# Mutations in a minibinder against a Daphnia lipocalin-fold protein

## What is the target, and where does the binder sit?

The target is a lipocalin/cytosolic fatty-acid binding domain-containing protein from the water flea Daphnia. Proteins of this family typically fold into a small barrel of strands that can hold greasy molecules.

Target sequence: MAELSGKFQLSDADEDNFDKIMEAVGVSEEKRVRGRSMRPTIQYSRNGDDYTMTYITGDGRELAHTFQLGVELDETTMDGRKVLSTYKRDGKNMIQHEKQENGLVIVYEREITGDELHVQISCGDLKAHRVFKKL

The binder is a 72-residue minibinder, and two of its helices, joined by a loop, face the target.

Starting binder sequence: ESDEEDEEEFMEFFQSQVRNFRRLARNMSPEGRRELLRQQFQVMYYHFDFFGVDARFAQRAMQIFMRAMEAQ

Here is the predicted structure of the unmutated complex.
């Protein structure tokens, strides 16, 4: 299925562009450095209306996040920002809007193409593109 | 950092997790709700661990959180 499903490992981190976005939204250098060392594997699954995104860290810890389309959630990002996230689908594309109290919004667009998960990340004019390979 | 600041931050995070639970649980089975609570527990623990919060405080706070959320 073209749905967002499966287990993926980070292949192309686009670290410079991603770091610029994280800096622009207020993530400290310390947290950006710590976050880079995590190198997660991401797993996606679905049960009815419940979508689950699971980060599997290098030490084997699993952090699962369940969401439902159109339901705004209070999330704390892995780098510690408090945000409001809403998820929607546009065809094969899973779109997340991550809104901060200061008005800044990160948009994540996730799509599986072949054996790759492509994550387009934007905040205003800043853009990053991360690629994960299917396991 | 002071114990009062840690407790206030925990309460804010706790309240956010309660809001999320209420928003999502309306459309979930009992099994789904239990899984959601387990997920929220792990995320809260990650939050304390990632930021270096005192381990004993974090463990006690997580136990209080789990009991309160199971009562929802």
């Amino acid at each position: 299925m073209a749905e967002l499903s499966g287990k993926f490992q980070l292949s192309d981190a686009d670290e410079d562009n991603f770091d610029k976005i994280m800096e622009a939204v207020g993530v400290s250098e310390e947290k950006r450095v710590r976050g880079r060392s995590m190198r997660p594997t991401i797993q996606y699954s679905r049960n009815g209306d419940d979508y689950t995104m699971t980060y599997i860290t290098g030490d084997g810890r699993e952090l699962a996040h369940t969401f439902q389309l159109g339901v705004e959630l209070d999330e704390t990002t892995m780098d510690g920002r408090k945000v409001l996230s809403t998820y929607k689908r546009d065809g094969k594309n899973m779109i997340q809007h991550e809104k901060q109290e200061n008005g800044l919004v990160i948009v994540y667009e996730r799509e599986i193409t072949g054996d790759e998960l492509h994550v387009q990340i934007s905040c205003g004019d800043l853009k990053a593109h991360r690629v994960f390979k299917k396991l | 950092e002071s114990d009062e600041e840690d407790e206030e931050e925990f309460m804010e995070f706790f309240q956010s997790q309660v809001r999320n639970f209420r928003r999502l649980a309306r459309n979930m089975s009992p099994e789904g709700r239990r899984e959601l609570l387990r997920q929220q527990f792990q995320v809260m623990y990650y939050h304390f661990d990632f930021f270096g919060v005192d381990a004993r405080f974090a463990q006690r706070a997580m136990q209080i959180f789990m009991r309160a959320m199971e009562a929802q």

The site is mostly strand surface. Target residues L63, A64, T66, F67, L73 and M78 offer greasy or compact patches, while D50, E62, E72, D74 and D79 supply negative charge and R61 and K82 positive charge. In the starting design, helix 1 of the binder lies along D74, L73 and Q68, using F13, S16, R19, N20, R23 and L24, with E12 near K82. The loop places M28 on D50, and helix 2 brings Q39, Y46 and H47 to A64, T66, L63, M78 and T76.

All structures and all effects on binding given here are computed by a prediction model; none is a laboratory measurement. Each mutant is compared with the reference, the best design so far, and replaces it only if predicted to bind better.

## L24D

How does L24D, in the middle of the helix 1 interface, look for binding?

Result: Poor; predicted binding deteriorates sharply. In the reference, L24 packs against the target's F67, Q68 and L73, and its backbone hydrogen-bonds to Q68. The model finds no reliable placement for the mutant, so the fate of these contacts is unknown. A likely reason is that aspartate puts a negative charge where a greasy side chain was buried.

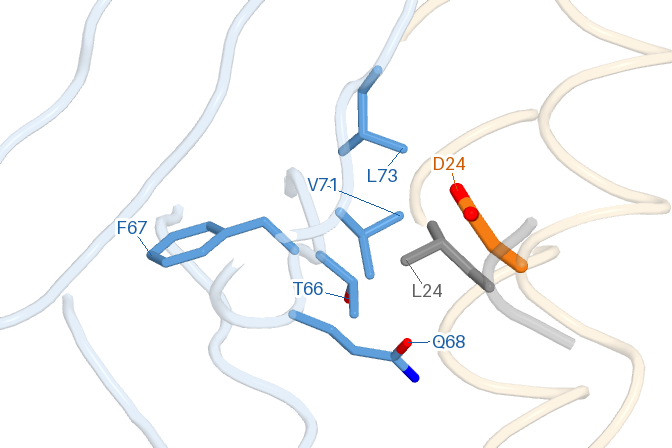
Close-up of L24D laid onto the earlier design's pose, with the old side chain gray, the new one orange and target residues T66, F67, Q68, V71 and L73 blue. Here and below, any dashes link polar atoms that lie close in one sampled model; some don't hold up in repeat predictions, and the text doesn't count them.

## N20V/F51Q

Is the N20V/F51Q variant, with one mutation in each helix, a stronger or weaker binder than the reference?

Result: Weaker, and by a large margin in the prediction. N20 packs on L73 and D74 of the target, and its side chain hydrogen-bonds to the backbone of D74. F51 has no lasting contact with the target. The mutant's pose is too uncertain to read. Valine cannot make that side-chain hydrogen bond, which may matter, but the two mutations are not separated here.

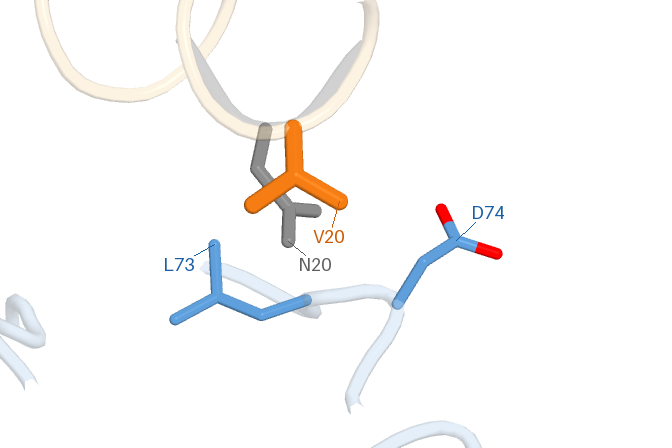
Close-up of N20V laid onto the earlier design's pose, with target residues L73 and D74.

## N27L

I would appreciate it if you could let me know whether N27L, in the loop after helix 1, tends to improve or spoil binding to the target.

Result: It tends to spoil it, according to the model. N27 has no settled partner on the target, and L27 only grazes Q68. Meanwhile the binder's Q39 loses its hydrogen bond to the backbone of T66. Leucine probably adds a greasy surface that finds too little to cover it.

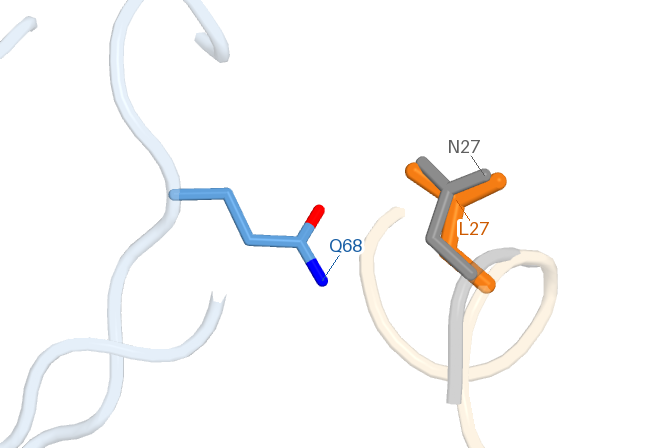
Close-up of N27L, with target residue Q68.

## V43A/H47F

What does V43A/H47F, a pair of mutations in helix 2, do to binding?

Result: It strengthens predicted binding, and this mutant becomes the reference. V43 lightly touches the target's A64, and A43 touches L63 just as lightly. Position 47 packs on T76 both before and after. Phenylalanine is greasier than histidine, which may suit this packing, but the contacts hardly change and the pair cannot be split. Both A43 and F47 are carried forward.

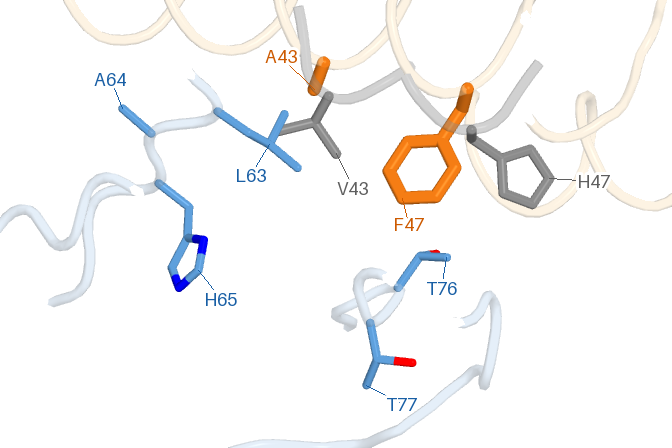
Close-up of V43A and H47F, with target residues L63, A64, H65, T76 and T77.

## S16K/L24M

Is it true, as my colleague thinks, that the S16K/L24M variant, mutated twice in helix 1, binds the target more poorly than the reference? I would value your opinion.

Result: Yes, your colleague is right as far as the model goes, and the predicted drop is large. S16 packs on the target's D74, while L24 covers F67, Q68 and L73. No trustworthy pose emerges for the mutant, so its contacts cannot be compared. A lysine near D74 might look attractive on charge alone, but it is also much bulkier than serine. Which mutation does the harm remains open.

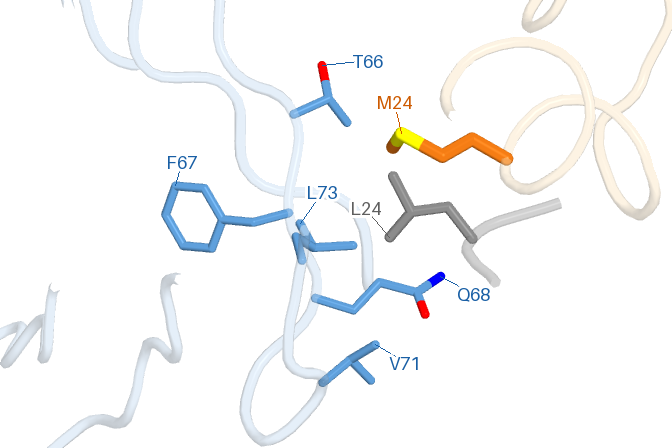
Close-up of L24M, with target residues T66, F67, Q68, V71 and L73.

## Q42E/Y46H

How does Q42E/Y46H, in helix 2, look for binding?

Result: Poor; predicted binding deteriorates. Q42 lightly touches the target's E62 and L63, and E42 loses both. Y46 packs on L63 and M78 and hydrogen-bonds to the backbone of M78; H46 keeps L63, gains a hydrogen bond to R61 and gives up M78. The binder's E9 gains a salt bridge with K82, but F13 and F47 leave T76 and F50 leaves D79. The smaller histidine probably covers less surface, though the pair shares the blame.

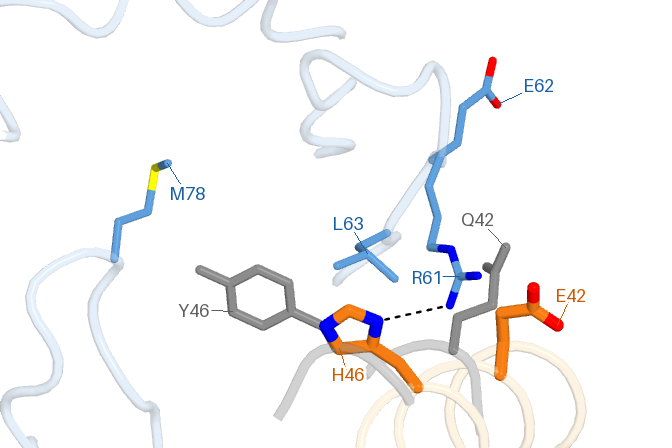
Close-up of Q42E and Y46H, with target residues R61, E62, L63 and M78.

## S16G/M28K

Is the S16G/M28K variant, changed in helix 1 and in the loop, a stronger or weaker binder than the reference?

Result: Weaker, the model predicts. S16 packs on the target's D74, whereas G16 just brushes it. M28 packs on D50, and K28 forms a salt bridge with it instead. Elsewhere R23 gains packing on L73 but loses its hydrogen bond to the backbone of E72, L36 reaches T66, and Q42 hydrogen-bonds to E62. The new charge pair evidently does not make up for the whole change, and this mutant alone cannot say which mutation costs more.

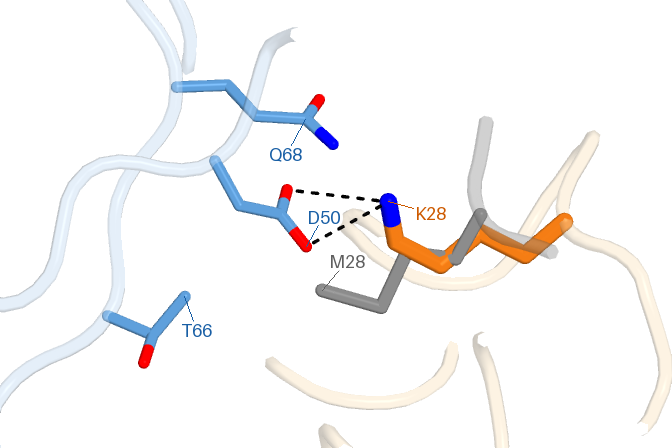
Close-up of M28K, with target residues D50, T66 and Q68.

## R19I/F51L

I would appreciate it if you could let me know whether R19I/F51L, one mutation in each helix, tends to improve or spoil binding to the target.

Result: It tends to spoil it, in the prediction. R19 forms a salt bridge with the target's D74, and I19 merely skims that residue. Position 51 lacks a stable target contact before and after. Losing a charge partner for D74 is the likelier cause, although F51L is not tested alone.

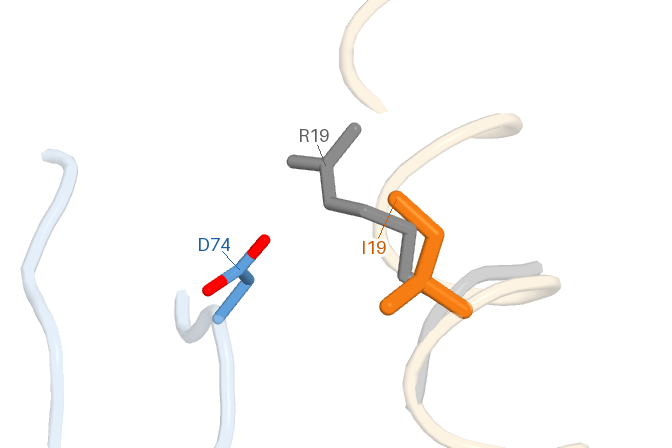
Close-up of R19I, with target residue D74.

## L24I

What does L24I, in helix 1, do to binding?

Result: It weakens predicted binding. I24 keeps the backbone hydrogen bond to the target's Q68 and still packs on Q68, but it exchanges F67 and L73 for T66. R23 picks up L73 and F47 picks up T77, without rescuing the mutant. Isoleucine is as greasy as leucine but differently shaped, so the pocket seems sensitive to shape as well as to polarity.

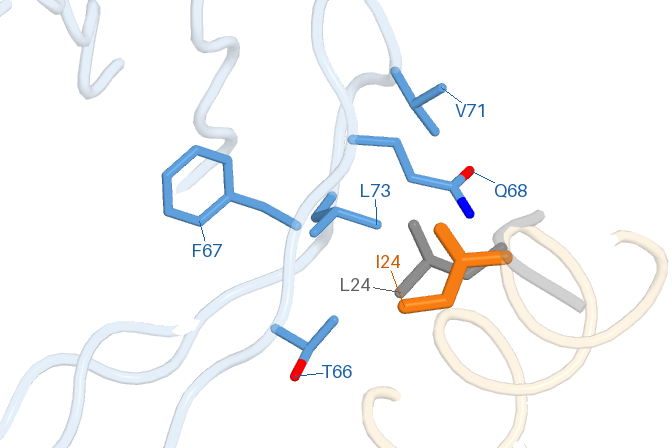
Close-up of L24I, with target residues T66, F67, Q68, V71 and L73.

## E12P/F51Q

Is it true, as my colleague thinks, that the E12P/F51Q variant, with a mutation in each helix, binds the target more poorly than the reference? I would value your opinion.

Result: Yes, the prediction agrees with your colleague. E12 packs on the target's K82, and P12 loses that contact; position 51 has no firm contact either way. In helix 2, Y46 loses its hydrogen bond to the backbone of M78 and F50 its packing on G80. Proline fits poorly inside a helix, which may be the main problem, but the mutations arrive together.

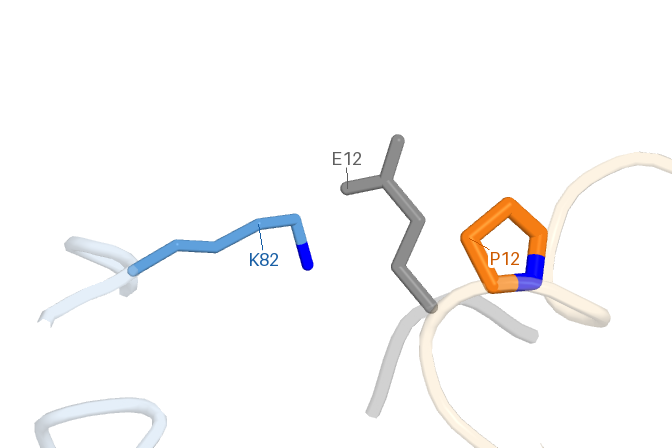
Close-up of E12P, with target residue K82.

## F50D

How does F50D, in helix 2, look for binding?

Result: Unremarkable, with predicted binding about unchanged. F50 packs on the target's D79 and G80, while D50 of the binder forms a salt bridge with R61. E9 also gains a salt bridge with K82. Against that, F13 leaves T76, and Y46 moves from M78 to a hydrogen bond with the backbone of E62. New charge pairs appear to offset the lost packing.

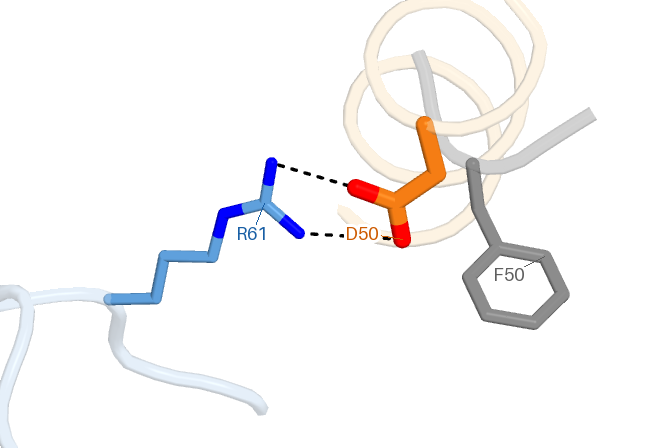
Close-up of F50D, with the old binder laid onto the new pose and target residue R61.

## R23K/F47W

Is the R23K/F47W variant, with one mutation in each helix, a stronger or weaker binder than the reference?

Result: Neither; the model puts it about on par. R23 hydrogen-bonds to the backbone of the target's E72 and forms a salt bridge with D74. K23 keeps the first, loses the second and packs on V71. W47 stays on T76, as F47 does. The shared positive charge at 23 and the large aromatic ring at 47 may explain the tolerance, though opposing effects could also cancel.

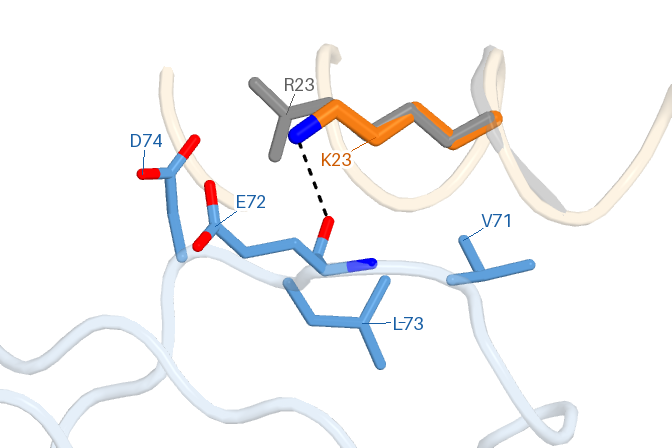
Close-up of R23K, with target residues V71, E72, L73 and D74.

## L24A

I would appreciate it if you could let me know whether L24A, in helix 1, tends to improve or spoil binding to the target.

Result: It tends to spoil it, and the predicted loss is large. A24 keeps none of L24's contacts with the target's F67, Q68 and L73, and the whole pose shifts. N20 leaves L73, R23 loses the backbone of E72, and M28 leaves D50. E9 gains a salt bridge with K31 and Q42 packs on E62, but R19 ends up near the like-charged K82. Alanine is probably too small to fill the space leucine occupies.

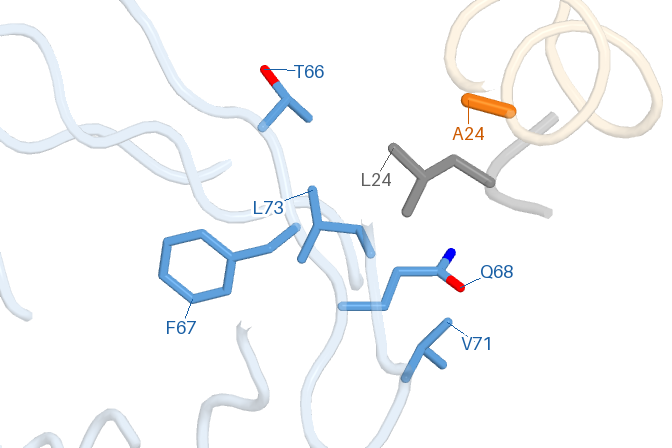
Close-up of L24A, with target residues T66, F67, Q68, V71 and L73.

## F47V

What does F47V, in helix 2, do to binding?

Result: It weakens predicted binding. F47 packs on the target's T76, and V47 holds no stable contact at all. Valine is greasy too, so the likely shortfall is size: it is smaller and lacks the aromatic ring.

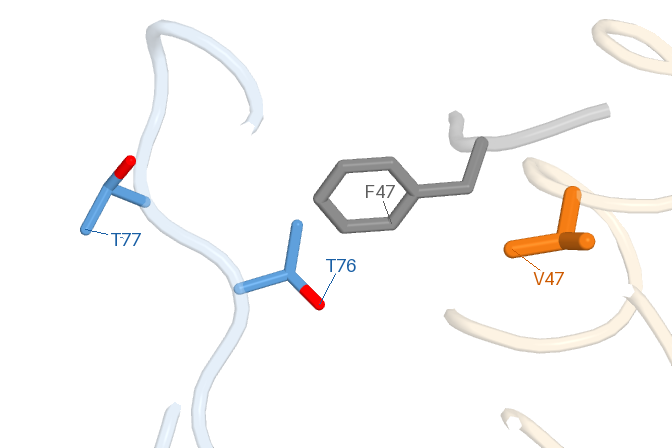
Close-up of F47V, with target residues T76 and T77.

## E12K

Is it true, as my colleague thinks, that the E12K variant, mutated in helix 1, binds the target more poorly than the reference? I would value your opinion.

Result: No, predicted binding is comparable. E12 packs on the target's K82, and so does K12, despite the reversed charge. Two lysines would be expected to repel each other, so the contacts do not fully explain the even result.

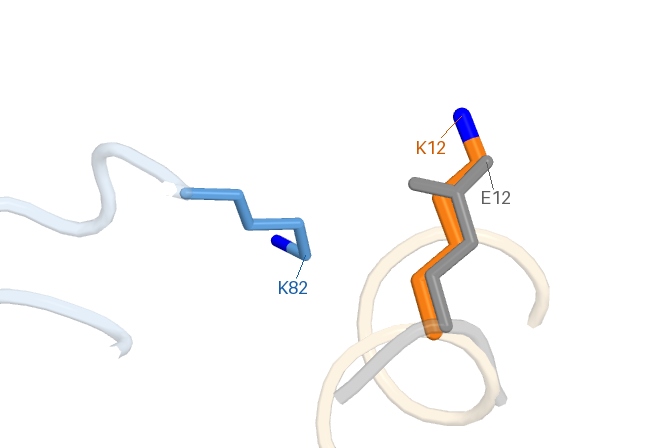
Close-up of E12K, with target residue K82.

## R19I/L24A

How does R19I/L24A, a double mutation in helix 1, look for binding?

Result: Poor; predicted binding falls a long way. Neither I19 nor A24 keeps a steady contact, so the salt bridge with the target's D74 and the packing on F67, Q68 and L73 all go. N20 also leaves L73 and D74, and R23 loses the backbone of E72. New salt bridges from E9 to K31 and R38 to E62 do not compensate, and E1 sits near the like-charged E30. L24A alone is already predicted to be very costly, so R19I's share is unclear.

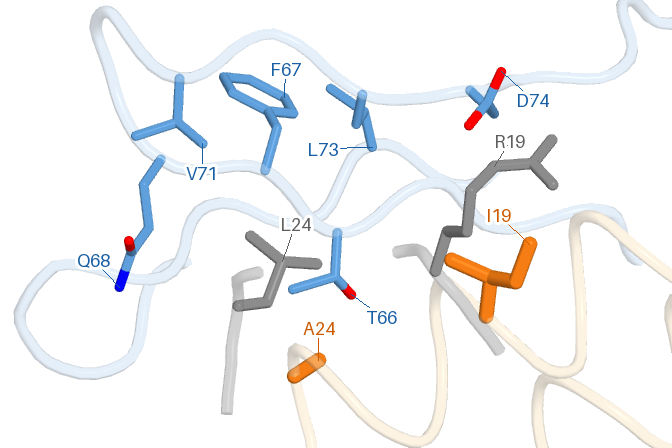
Close-up of R19I and L24A, with target residues T66, F67, Q68, V71, L73 and D74.

## F13M/R19H

Is the F13M/R19H variant, again changed twice in helix 1, a stronger or weaker binder than the reference?

Result: Weaker, by the model's estimate. M13 still packs on the target's T76, as F13 does. H19 replaces the salt bridge to D74 with a hydrogen bond and packing, and R23 loses its own salt bridge to D74. Gains appear at K31 from E9, at M38 from Y46 and at T77 from F47. Weaker charge pairing around D74 is a plausible cause, but the two mutations are not separated.

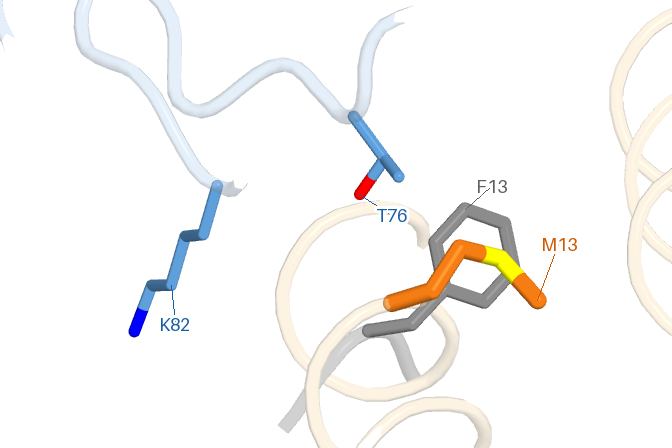
Close-up of F13M, with target residues T76 and K82.

## S16G

I would appreciate it if you could let me know whether S16G, in helix 1, tends to improve or spoil binding to the target.

Result: It tends to improve it, the model predicts, and this mutant becomes the reference, with G16 joining A43 and F47. S16 packs on the target's D74, while G16 only touches it in passing. The gain therefore does not come from a new contact at this position; perhaps the smaller residue lets the helix settle better. The comparison also clarifies S16G/M28K: with G16 in both, adding K28 makes the prediction worse, despite its salt bridge with D50.

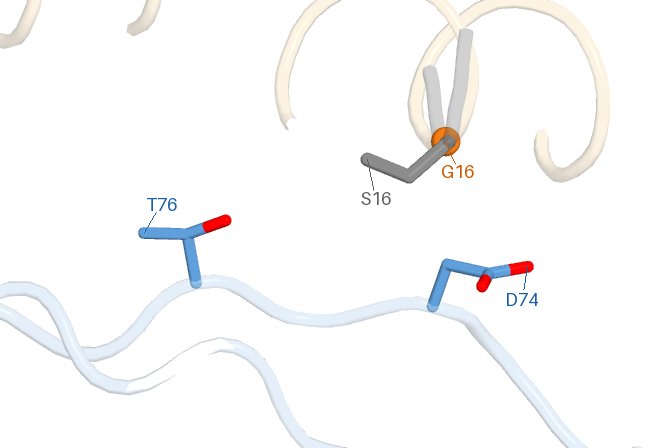
Close-up of S16G, with target residues D74 and T76.

## F13Y

What does F13Y, in helix 1, do to binding?

Result: It weakens predicted binding. Y13 still packs on the target's T76, but in helix 2 F47 loses L63 and D49 loses its salt bridge with R61. Tyrosine adds a polar hydroxyl to an otherwise similar ring, and this spot may not accommodate it well.

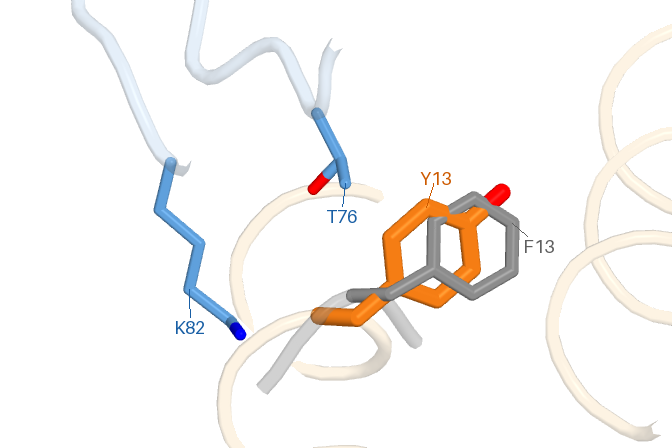
Close-up of F13Y, with target residues T76 and K82.

## Which design comes out best?

The best design is the reference carrying V43A, H47F and S16G. It is predicted to bind far better than the starting design, and the model is confident of its interface.

Final binder sequence: ESDEEDEEEFMEFFQGQVRNFRRLARNMSPEGRRELLRQQFQAMYYFFDFFGVDARFAQRAMQIFMRAMEAQ

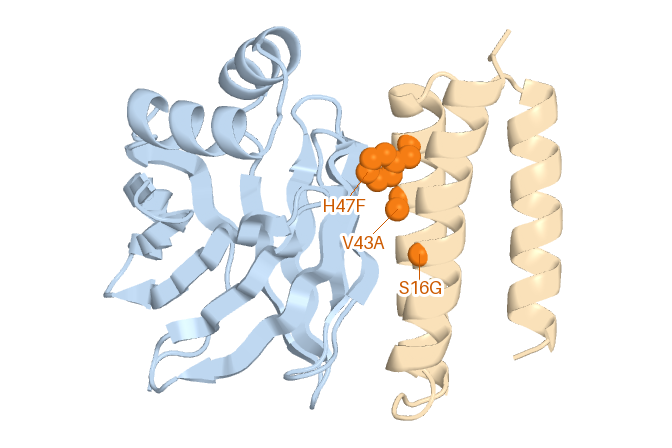
The whole final complex, with the target pale blue, the binder pale orange and the side chains that differ from the start as orange spheres.

## What does this target want from a binder?

The predictions favor a greasy core framed by matched charges. L24 is the clearest anchor: it packs on the target's T66, F67, Q68 and L73 in the final model, and aspartate, alanine and even isoleucine are all predicted to be worse there. Leucine's size and shape both seem to count.

Around D74, the predictions favor positive charge from the binder. R19 and R23 both form salt bridges with it, and every mutant that changes R19 fares worse, though always alongside another mutation. Lysine at 23 appears tolerable when paired with F47W. N20 adds a side-chain hydrogen bond to the backbone of D74, and its one replacement, also in a pair, does badly.

Position 16 favors glycine over serine, and lysine looks risky there, with the doubt that it came with L24M. Position 13 favors phenylalanine over tyrosine. Position 47 favors a large aromatic side chain against T76, since valine loses the contact. Y46 reaches R61, L63 and M78, and histidine looks like a poor substitute, though tested only with Q42E.

At the edges there is more freedom. Position 12 accepts either glutamate or lysine beside K82, but proline is best avoided inside the helix. Position 50 accepts phenylalanine or aspartate. In the loop, M28 is favored over lysine against D50, and a greasy leucine at 27 does not help. A new salt bridge, then, is no guarantee of a better prediction when it costs good packing.